User: The target is the DNA polymerase beta domain protein region from Methanoplanus limicola.

Target sequence: MLNTAKKFSELIRLKFRDKIKDIIVFGSVARHEETEMSDIDILVITKISDFRLKHSIISEAFDMSIESGHYISVKVLDETEYQKKKYLSFFRNISADGIAV

Starting minibinder: MRLSRREREEKIRRFVREIRELKDQLLDAGIREMGMEFERMARAIEAHKEPVVAERAVKWAWHQYAPDADPEAFRVLERLLRLYRELRRALQ

Backbone model:
Amino acid sequence: MLNTAKKFSELIRLKFRDKIKDIIVFGSVARHEETEMSDIDILVITKISDFRLKHSIISEAFDMSIESGHYISVKVLDETEYQKKKYLSFFRNISADGIAV
Amino acid sequence: MRLSRREREEKIRRFVREIRELKDQLLDAGIREMGMEFERMARAIEAHKEPVVAERAVKWAWHQYAPDADPEAFRVLERLLRLYRELRRALQ
């Protein structure tokens, strides 16, 4: 599952290039606790606030999930949104346990 | 008695229409990202016309949206699951 997350990161960075700041795997895959039924949880931080970019990233996760049968669940925040939310417990756990890909 | 290919595709087309009704509800409620993704789901299921695609799409939507859904979005997700279960029964 980490390899699938890395393939997703490669695709996103190729397609959206310098609009992507960070891509971080979190949840059970990042903690090495995943089962065959686990989601691949990914946070994408973008450099710009752009709804079409956000939707495109979510749509790529959908497409890869359908093709692979591994469920890629993405959260997409621009940098400003991330800075406002990073102190919430959910995002603090990502900062603690996440794997940059 | 197993359904013919035409009968299975008709059941899947009905499910696609139901997803589009849910998309319209999401857009009317101002839940734009989820609504646009429901349209993408509808298109993928419509294009492939395979039960496995419907299953993968519904599971993906639940995992993507349910953890953070406000009450209105969550009600739409519950209805999606109910409609999918009806489809699954109709295809057996």

All structures and binding changes here are computed predictions, not experimental observations.

Can Q64F be regarded as beneficial for engaging the target?

Advisor: No, it is predicted to be detrimental. The binder's Q64, on helix 3, hydrogen-bonds to the backbone of V74 in a target strand. Phenylalanine has no side-chain group to make such a bond, which may explain the loss, although the variant cannot be placed reliably on the target. The starting sequence remains the working design.

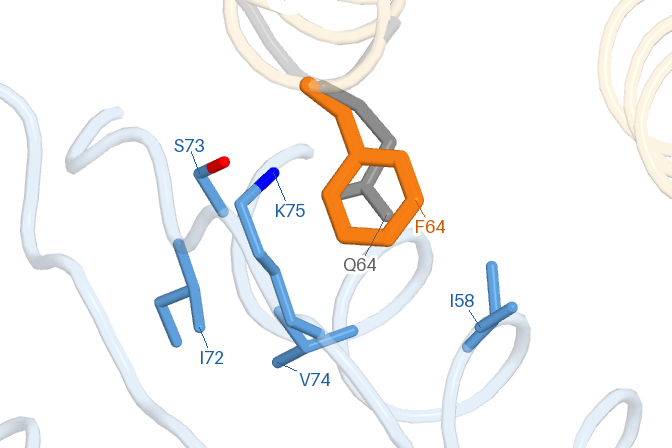
Q64F laid onto the earlier pose, with the old side chain gray, the new one orange, and target residues including S73, V74 and K75 blue. The close-ups each come from a single predicted structure, whose polar contacts are dashed; a bond that most other predictions lack is treated as absent in the text.

User: Summarise what R40Q does to binding.

Advisor: Predicted binding is greatly reduced. On binder helix 2, R40 lies against target S59 and F62 and forms a salt bridge with target D63. The variant's placement is uncertain, but the shorter, neutral glutamine plausibly falls short of these partners.

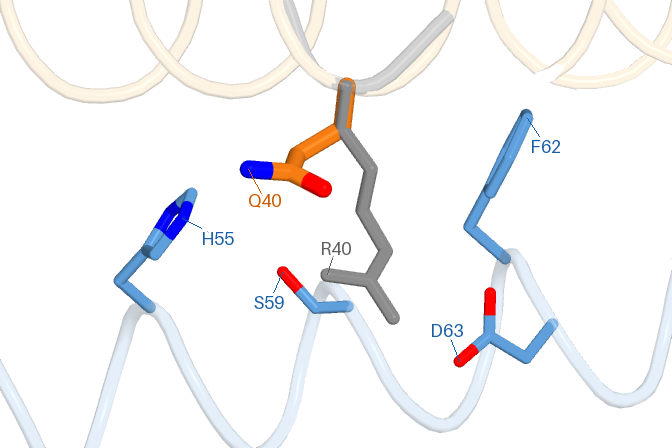
R40Q overlaid on the earlier pose, beside target S59, F62 and D63.

User: Would H63Y be a gain or a loss?

Advisor: A predicted loss. The binder's H63, on helix 3, touches and hydrogen-bonds to D39 in a target loop. No dependable arrangement emerges with tyrosine. It can also donate a hydrogen bond, but its larger ring may hold the donor in an unsuitable place.

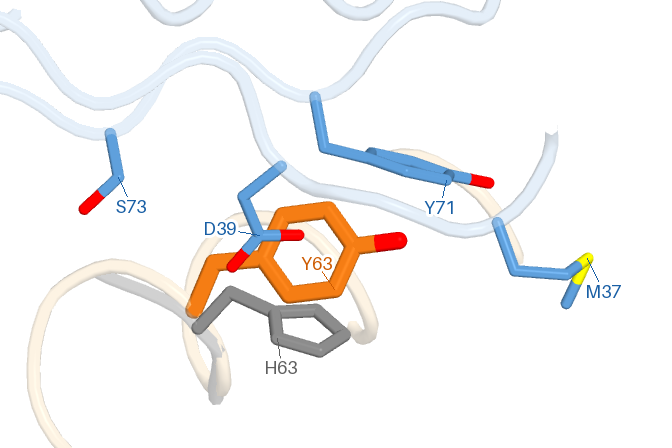
H63Y superimposed on the earlier pose, near target M37, D39 and Y71.

User: How does R40G stack up against the working design?

Advisor: Far behind it in predicted binding. Glycine removes the whole side chain that reaches target S59, F62 and D63, and it tends to destabilise helices. Either effect could matter, and the modelled complex is too uncertain to separate them. The binder keeps R40.

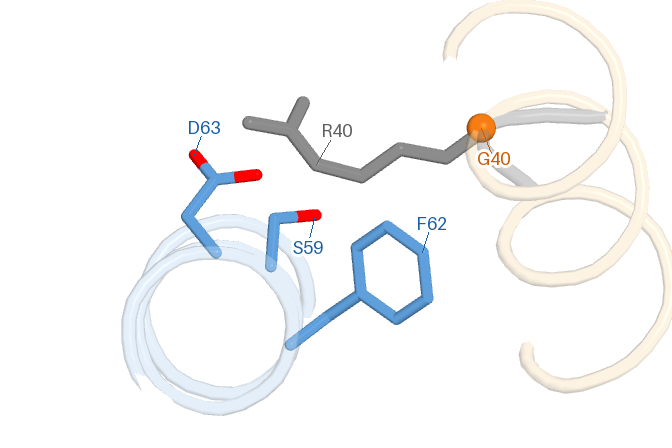
R40G laid onto the earlier pose, with target S59, F62 and D63.

User: True or false: A57L makes this a weaker binder.

Advisor: True, it is expected to become weaker. The small A57 on binder helix 3 sits against target F62, as do binder R40, M41, A44 and W60. Leucine may overcrowd that cluster, though there is no trustworthy structure of the variant to confirm a clash.

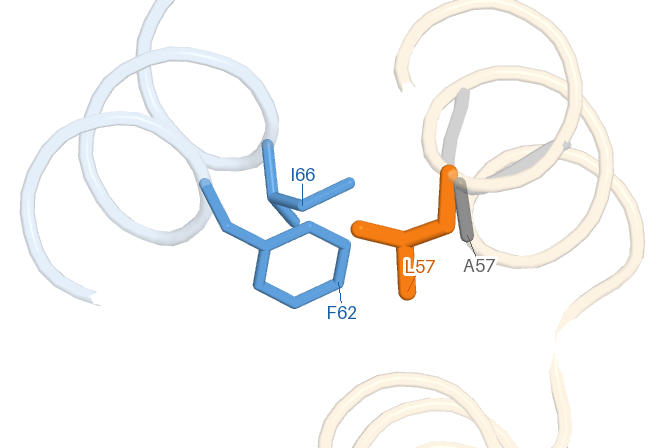
A57L overlaid on the earlier pose, next to target F62 and I66.

User: Following M41I, how does the binder compare with the working design?

Advisor: It is predicted to bind far better, and M41I is carried forward. Both methionine and isoleucine at this helix 2 position touch target F62, while binder E33 picks up a contact with target H55. The contacts alone hardly explain so large a gain. Perhaps the branched, less flexible isoleucine offers the aromatic ring a better-fitting hydrophobic surface.

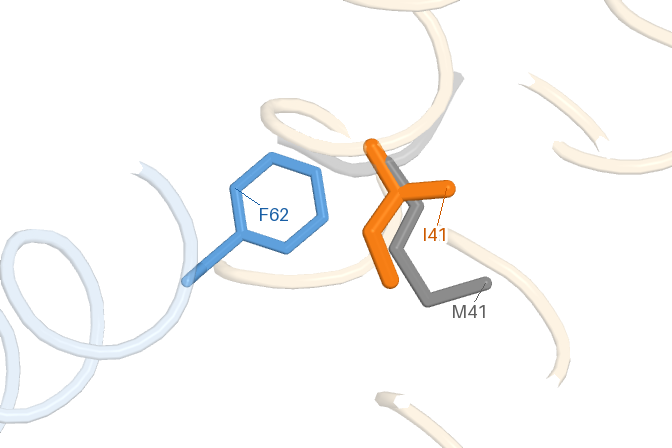
M41I beside target F62.

User: Can R56N be regarded as beneficial?

Advisor: No, the prediction is strongly detrimental. On binder helix 3, R56 rests against target I66 and G69 and hydrogen-bonds to the backbone of that isoleucine. The asparagine variant has no well-defined binding position. A short, polar side chain probably cannot cover the surface that arginine's long stem does.

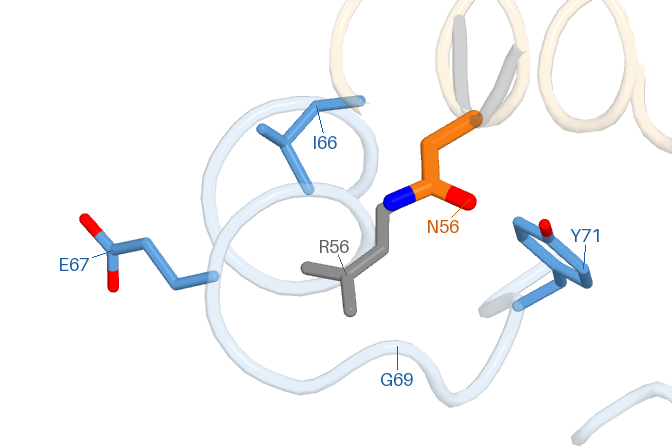
R56N superimposed on the earlier pose, near target I66, G69 and Y71.

User: Summarise the binding consequence of H63R.

Advisor: Predicted binding is enhanced, so H63R joins M41I in the working design. Going into this round, the histidine touches target D39 and Y71. Arginine keeps both contacts, adding a salt bridge with target D39 and a hydrogen bond to the backbone of target M37. A flexible, positive side chain seems to suit this acidic loop better than either histidine or tyrosine.

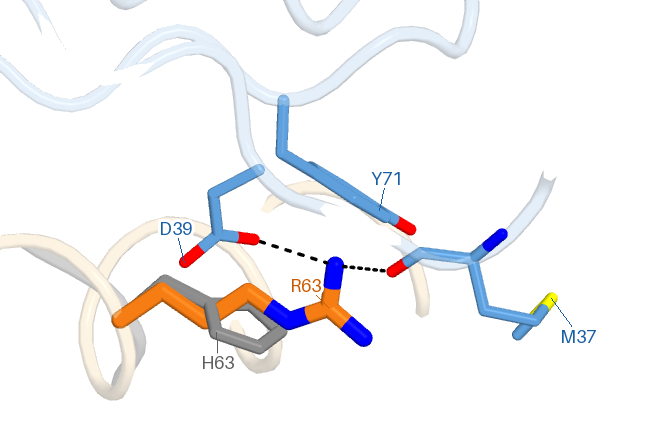
H63R with target M37, D39 and Y71.

User: Would R32P be a gain or a loss for binding?

Advisor: A large computed loss. R32 on binder helix 2 leans on target F51, which proline only grazes. The neighbouring binder E33 also loses its hydrogen bond to target H55 and its contact with target I58. Proline lacks the backbone NH used in helical hydrogen bonding, so local distortion could explain why the damage spreads.

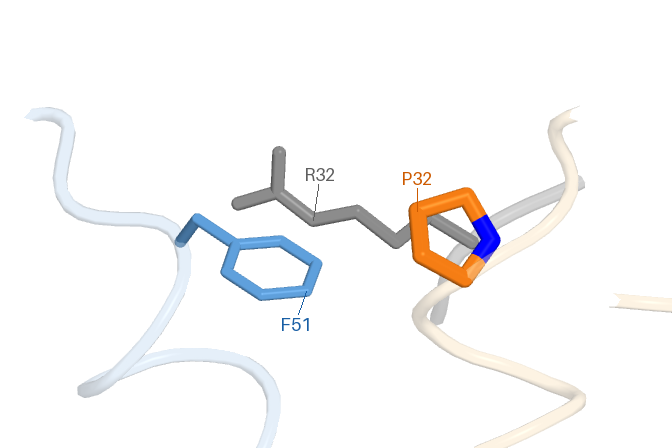
R32P next to target F51.

User: How does M1G stack up against the working design?

Advisor: Roughly level in predicted binding, and it is not adopted. This position is in the loop at the binder's N-terminus, where neither methionine nor glycine makes lasting contact with the target.

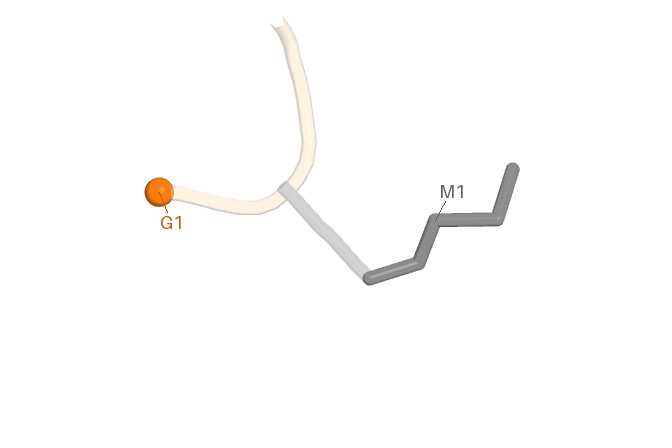
M1G with the old binder laid onto the new pose and no target residue close enough to draw.

User: True or false: V53F weakens binding.

Advisor: True, modelled binding becomes much weaker. V53 on binder helix 3 only brushes target I66. Phenylalanine makes fuller contact there, and binder E37 gains a hydrogen bond to target H55. However, binder E33 loses both its hydrogen bond and its packing with that histidine, and binder W60 loses contact with target A61. The bulky ring may win its local contact by disturbing the wider fit.

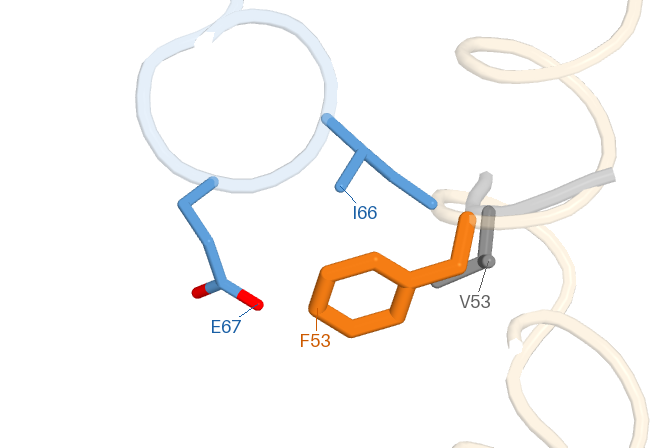
V53F beside target I66 and E67.

User: Following R56M, how does the binder compare with the working design?

Advisor: It is expected to bind comparably, so the binder keeps R56. Methionine preserves the contacts with target I66 and G69 but gives up the backbone hydrogen bond, and binder R40 loses touch with target F62. Set beside R56N, this suggests that length and nonpolar surface matter more here than charge or the hydrogen bond.

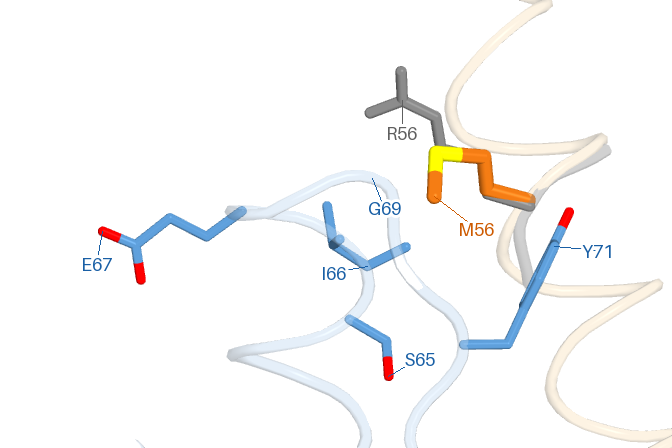
R56M near target I66, G69 and Y71.

User: Can E37S be regarded as beneficial for engaging the target?

Advisor: Yes, it is predicted to be beneficial, and the working design becomes M41I+H63R+E37S. E37 on binder helix 2 contacts target H55 and F62 and hydrogen-bonds to target S59, whereas serine merely skims target H55 and I58. Binder R56 gains contact with target Y71, but binder E33 stops packing against target H55, and binder W60 loses its contact with target A61 and its hydrogen bond to target S65.

These changes, mostly losses, do not explain the improvement. One possibility is that serine avoids the cost of partly burying a charged glutamate.

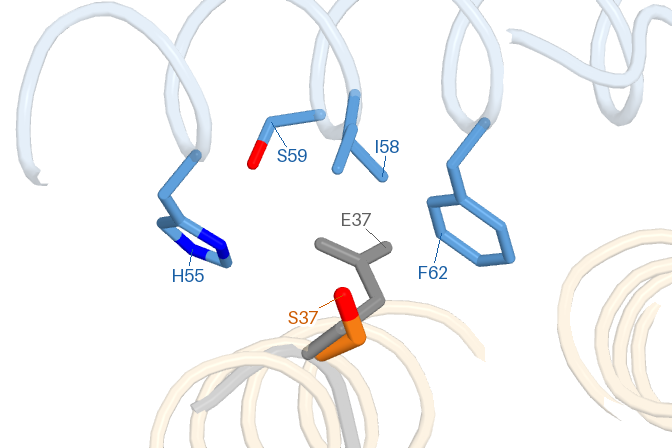
E37S with target H55, I58, S59 and F62.

User: Summarise the effect of R40Y on binding.

Advisor: Predicted binding is essentially unaltered, and the replacement is not kept. Tyrosine still meets target S59 and F62, and exchanges the salt bridge with target D63 for packing and a hydrogen bond. Binder E33 loses its hydrogen bond to target H55. Given the glutamine and glycine rounds, this position seems to need a large side chain with a far-reaching polar tip, but not necessarily a charge.

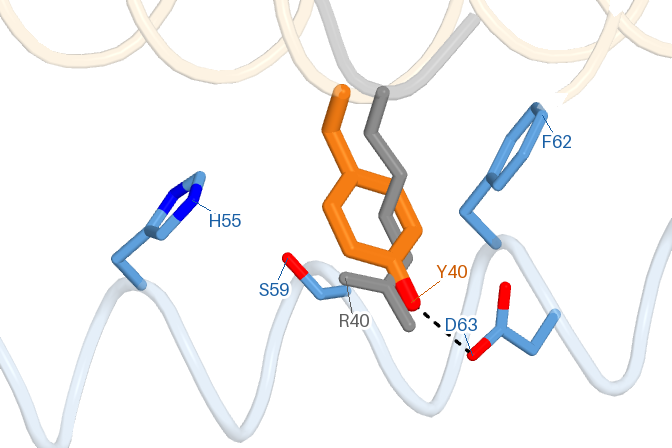
R40Y beside target S59, F62 and D63.

User: Would K59D be a gain or a loss?

Advisor: Neither one, by the prediction, so the binder retains K59. This helix 3 lysine lies against target Y71, and aspartate keeps that contact while adding a hydrogen bond to it. The tolerated reversal suggests that charge matters little here, and an extra hydrogen bond need not pay when water can supply one too.

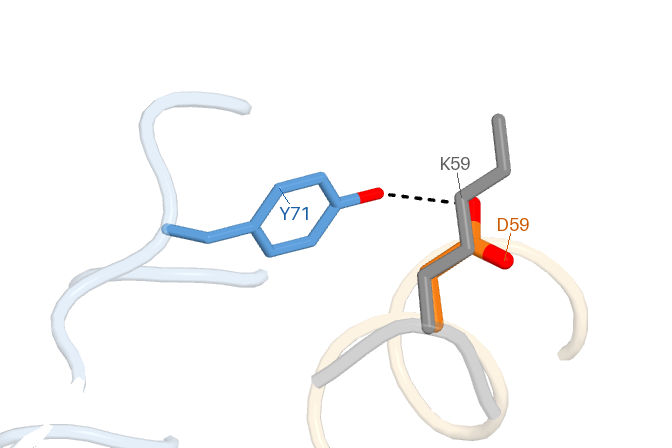
K59D next to target Y71.

User: How does M36A stack up against the working design?

Advisor: About level in computed binding, and it is not carried forward. M36 on binder helix 2 touches target F51 and H55, while alanine reaches only the histidine. The lost contact appears dispensable, or is perhaps offset by alanine's strong preference for helices.

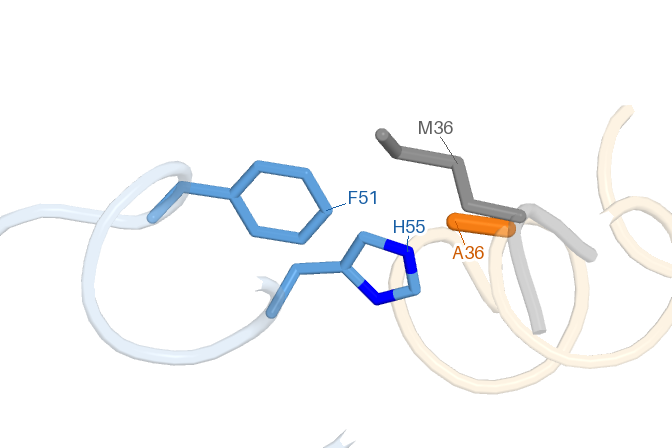
M36A with target F51 and H55.

User: True or false: V52I makes this a weaker binder.

Advisor: False; its predicted binding barely shifts. Neither valine nor isoleucine at this helix 3 position engages the target consistently, so the extra carbon presumably has little to contribute. The binder keeps V52.

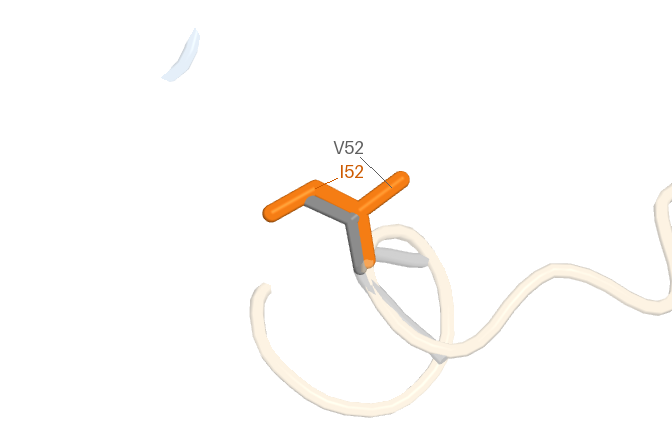
V52I, with no target residue near enough to be drawn.

User: Which design comes out best overall?

Advisor: M41I+H63R+E37S, which is predicted to bind far better than the starting design and has a confidently modelled interface.

Its sequence: MRLSRREREEKIRRFVREIRELKDQLLDAGIREMGMSFERIARAIEAHKEPVVAERAVKWAWRQYAPDADPEAFRVLERLLRLYRELRRALQ

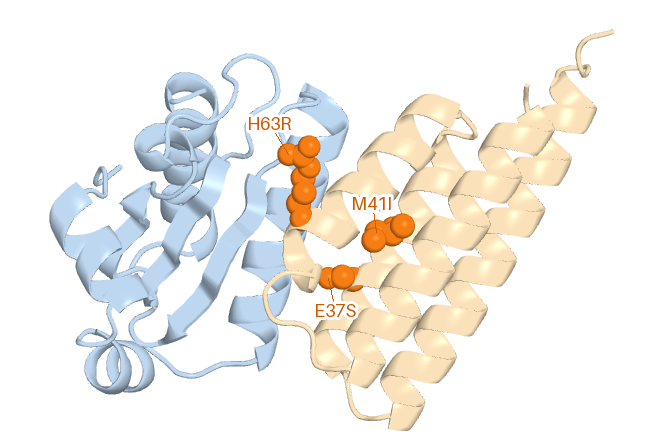
The whole final complex, with the target pale blue, the binder pale orange, and the side chains changed by M41I+H63R+E37S as orange spheres.

User: What does this target want from a binder?

Advisor: The predictions favor a close, largely hydrophobic fit around target F62, supplied by binder R40, I41, A44, A57 and W60. In that cluster, isoleucine is strongly preferred to methionine at 41, and alanine does better than leucine at 57. Binder W60 also touches target I58, S65 and Y71 and hydrogen-bonds to the backbone of target I72, though no round tests its importance.

Around this centre, they favor side chains with reach. Binder position 40 takes arginine or tyrosine to meet target D63, position 56 takes arginine or methionine to cover target I66 and G69, and position 63 does best with arginine opposite target D39. Along the target strand, binder Q64 hydrogen-bonds to the backbone of target V74, and the untested binder D68 forms a salt bridge with target K75. On helix 2, binder R32, E33 and M36 cover the patch around target F51 and H55, and serine is preferred to glutamate at binder position 37. Binder positions 1, 36, 52 and 59 each tolerate the replacement tried.

The predictions argue against proline at binder position 32, glutamine or glycine at 40, asparagine at 56, added bulk at 53 or 57, tyrosine at 63 and phenylalanine at 64. Overall, they appear to reward a side chain that fits its site more than one that simply adds contacts.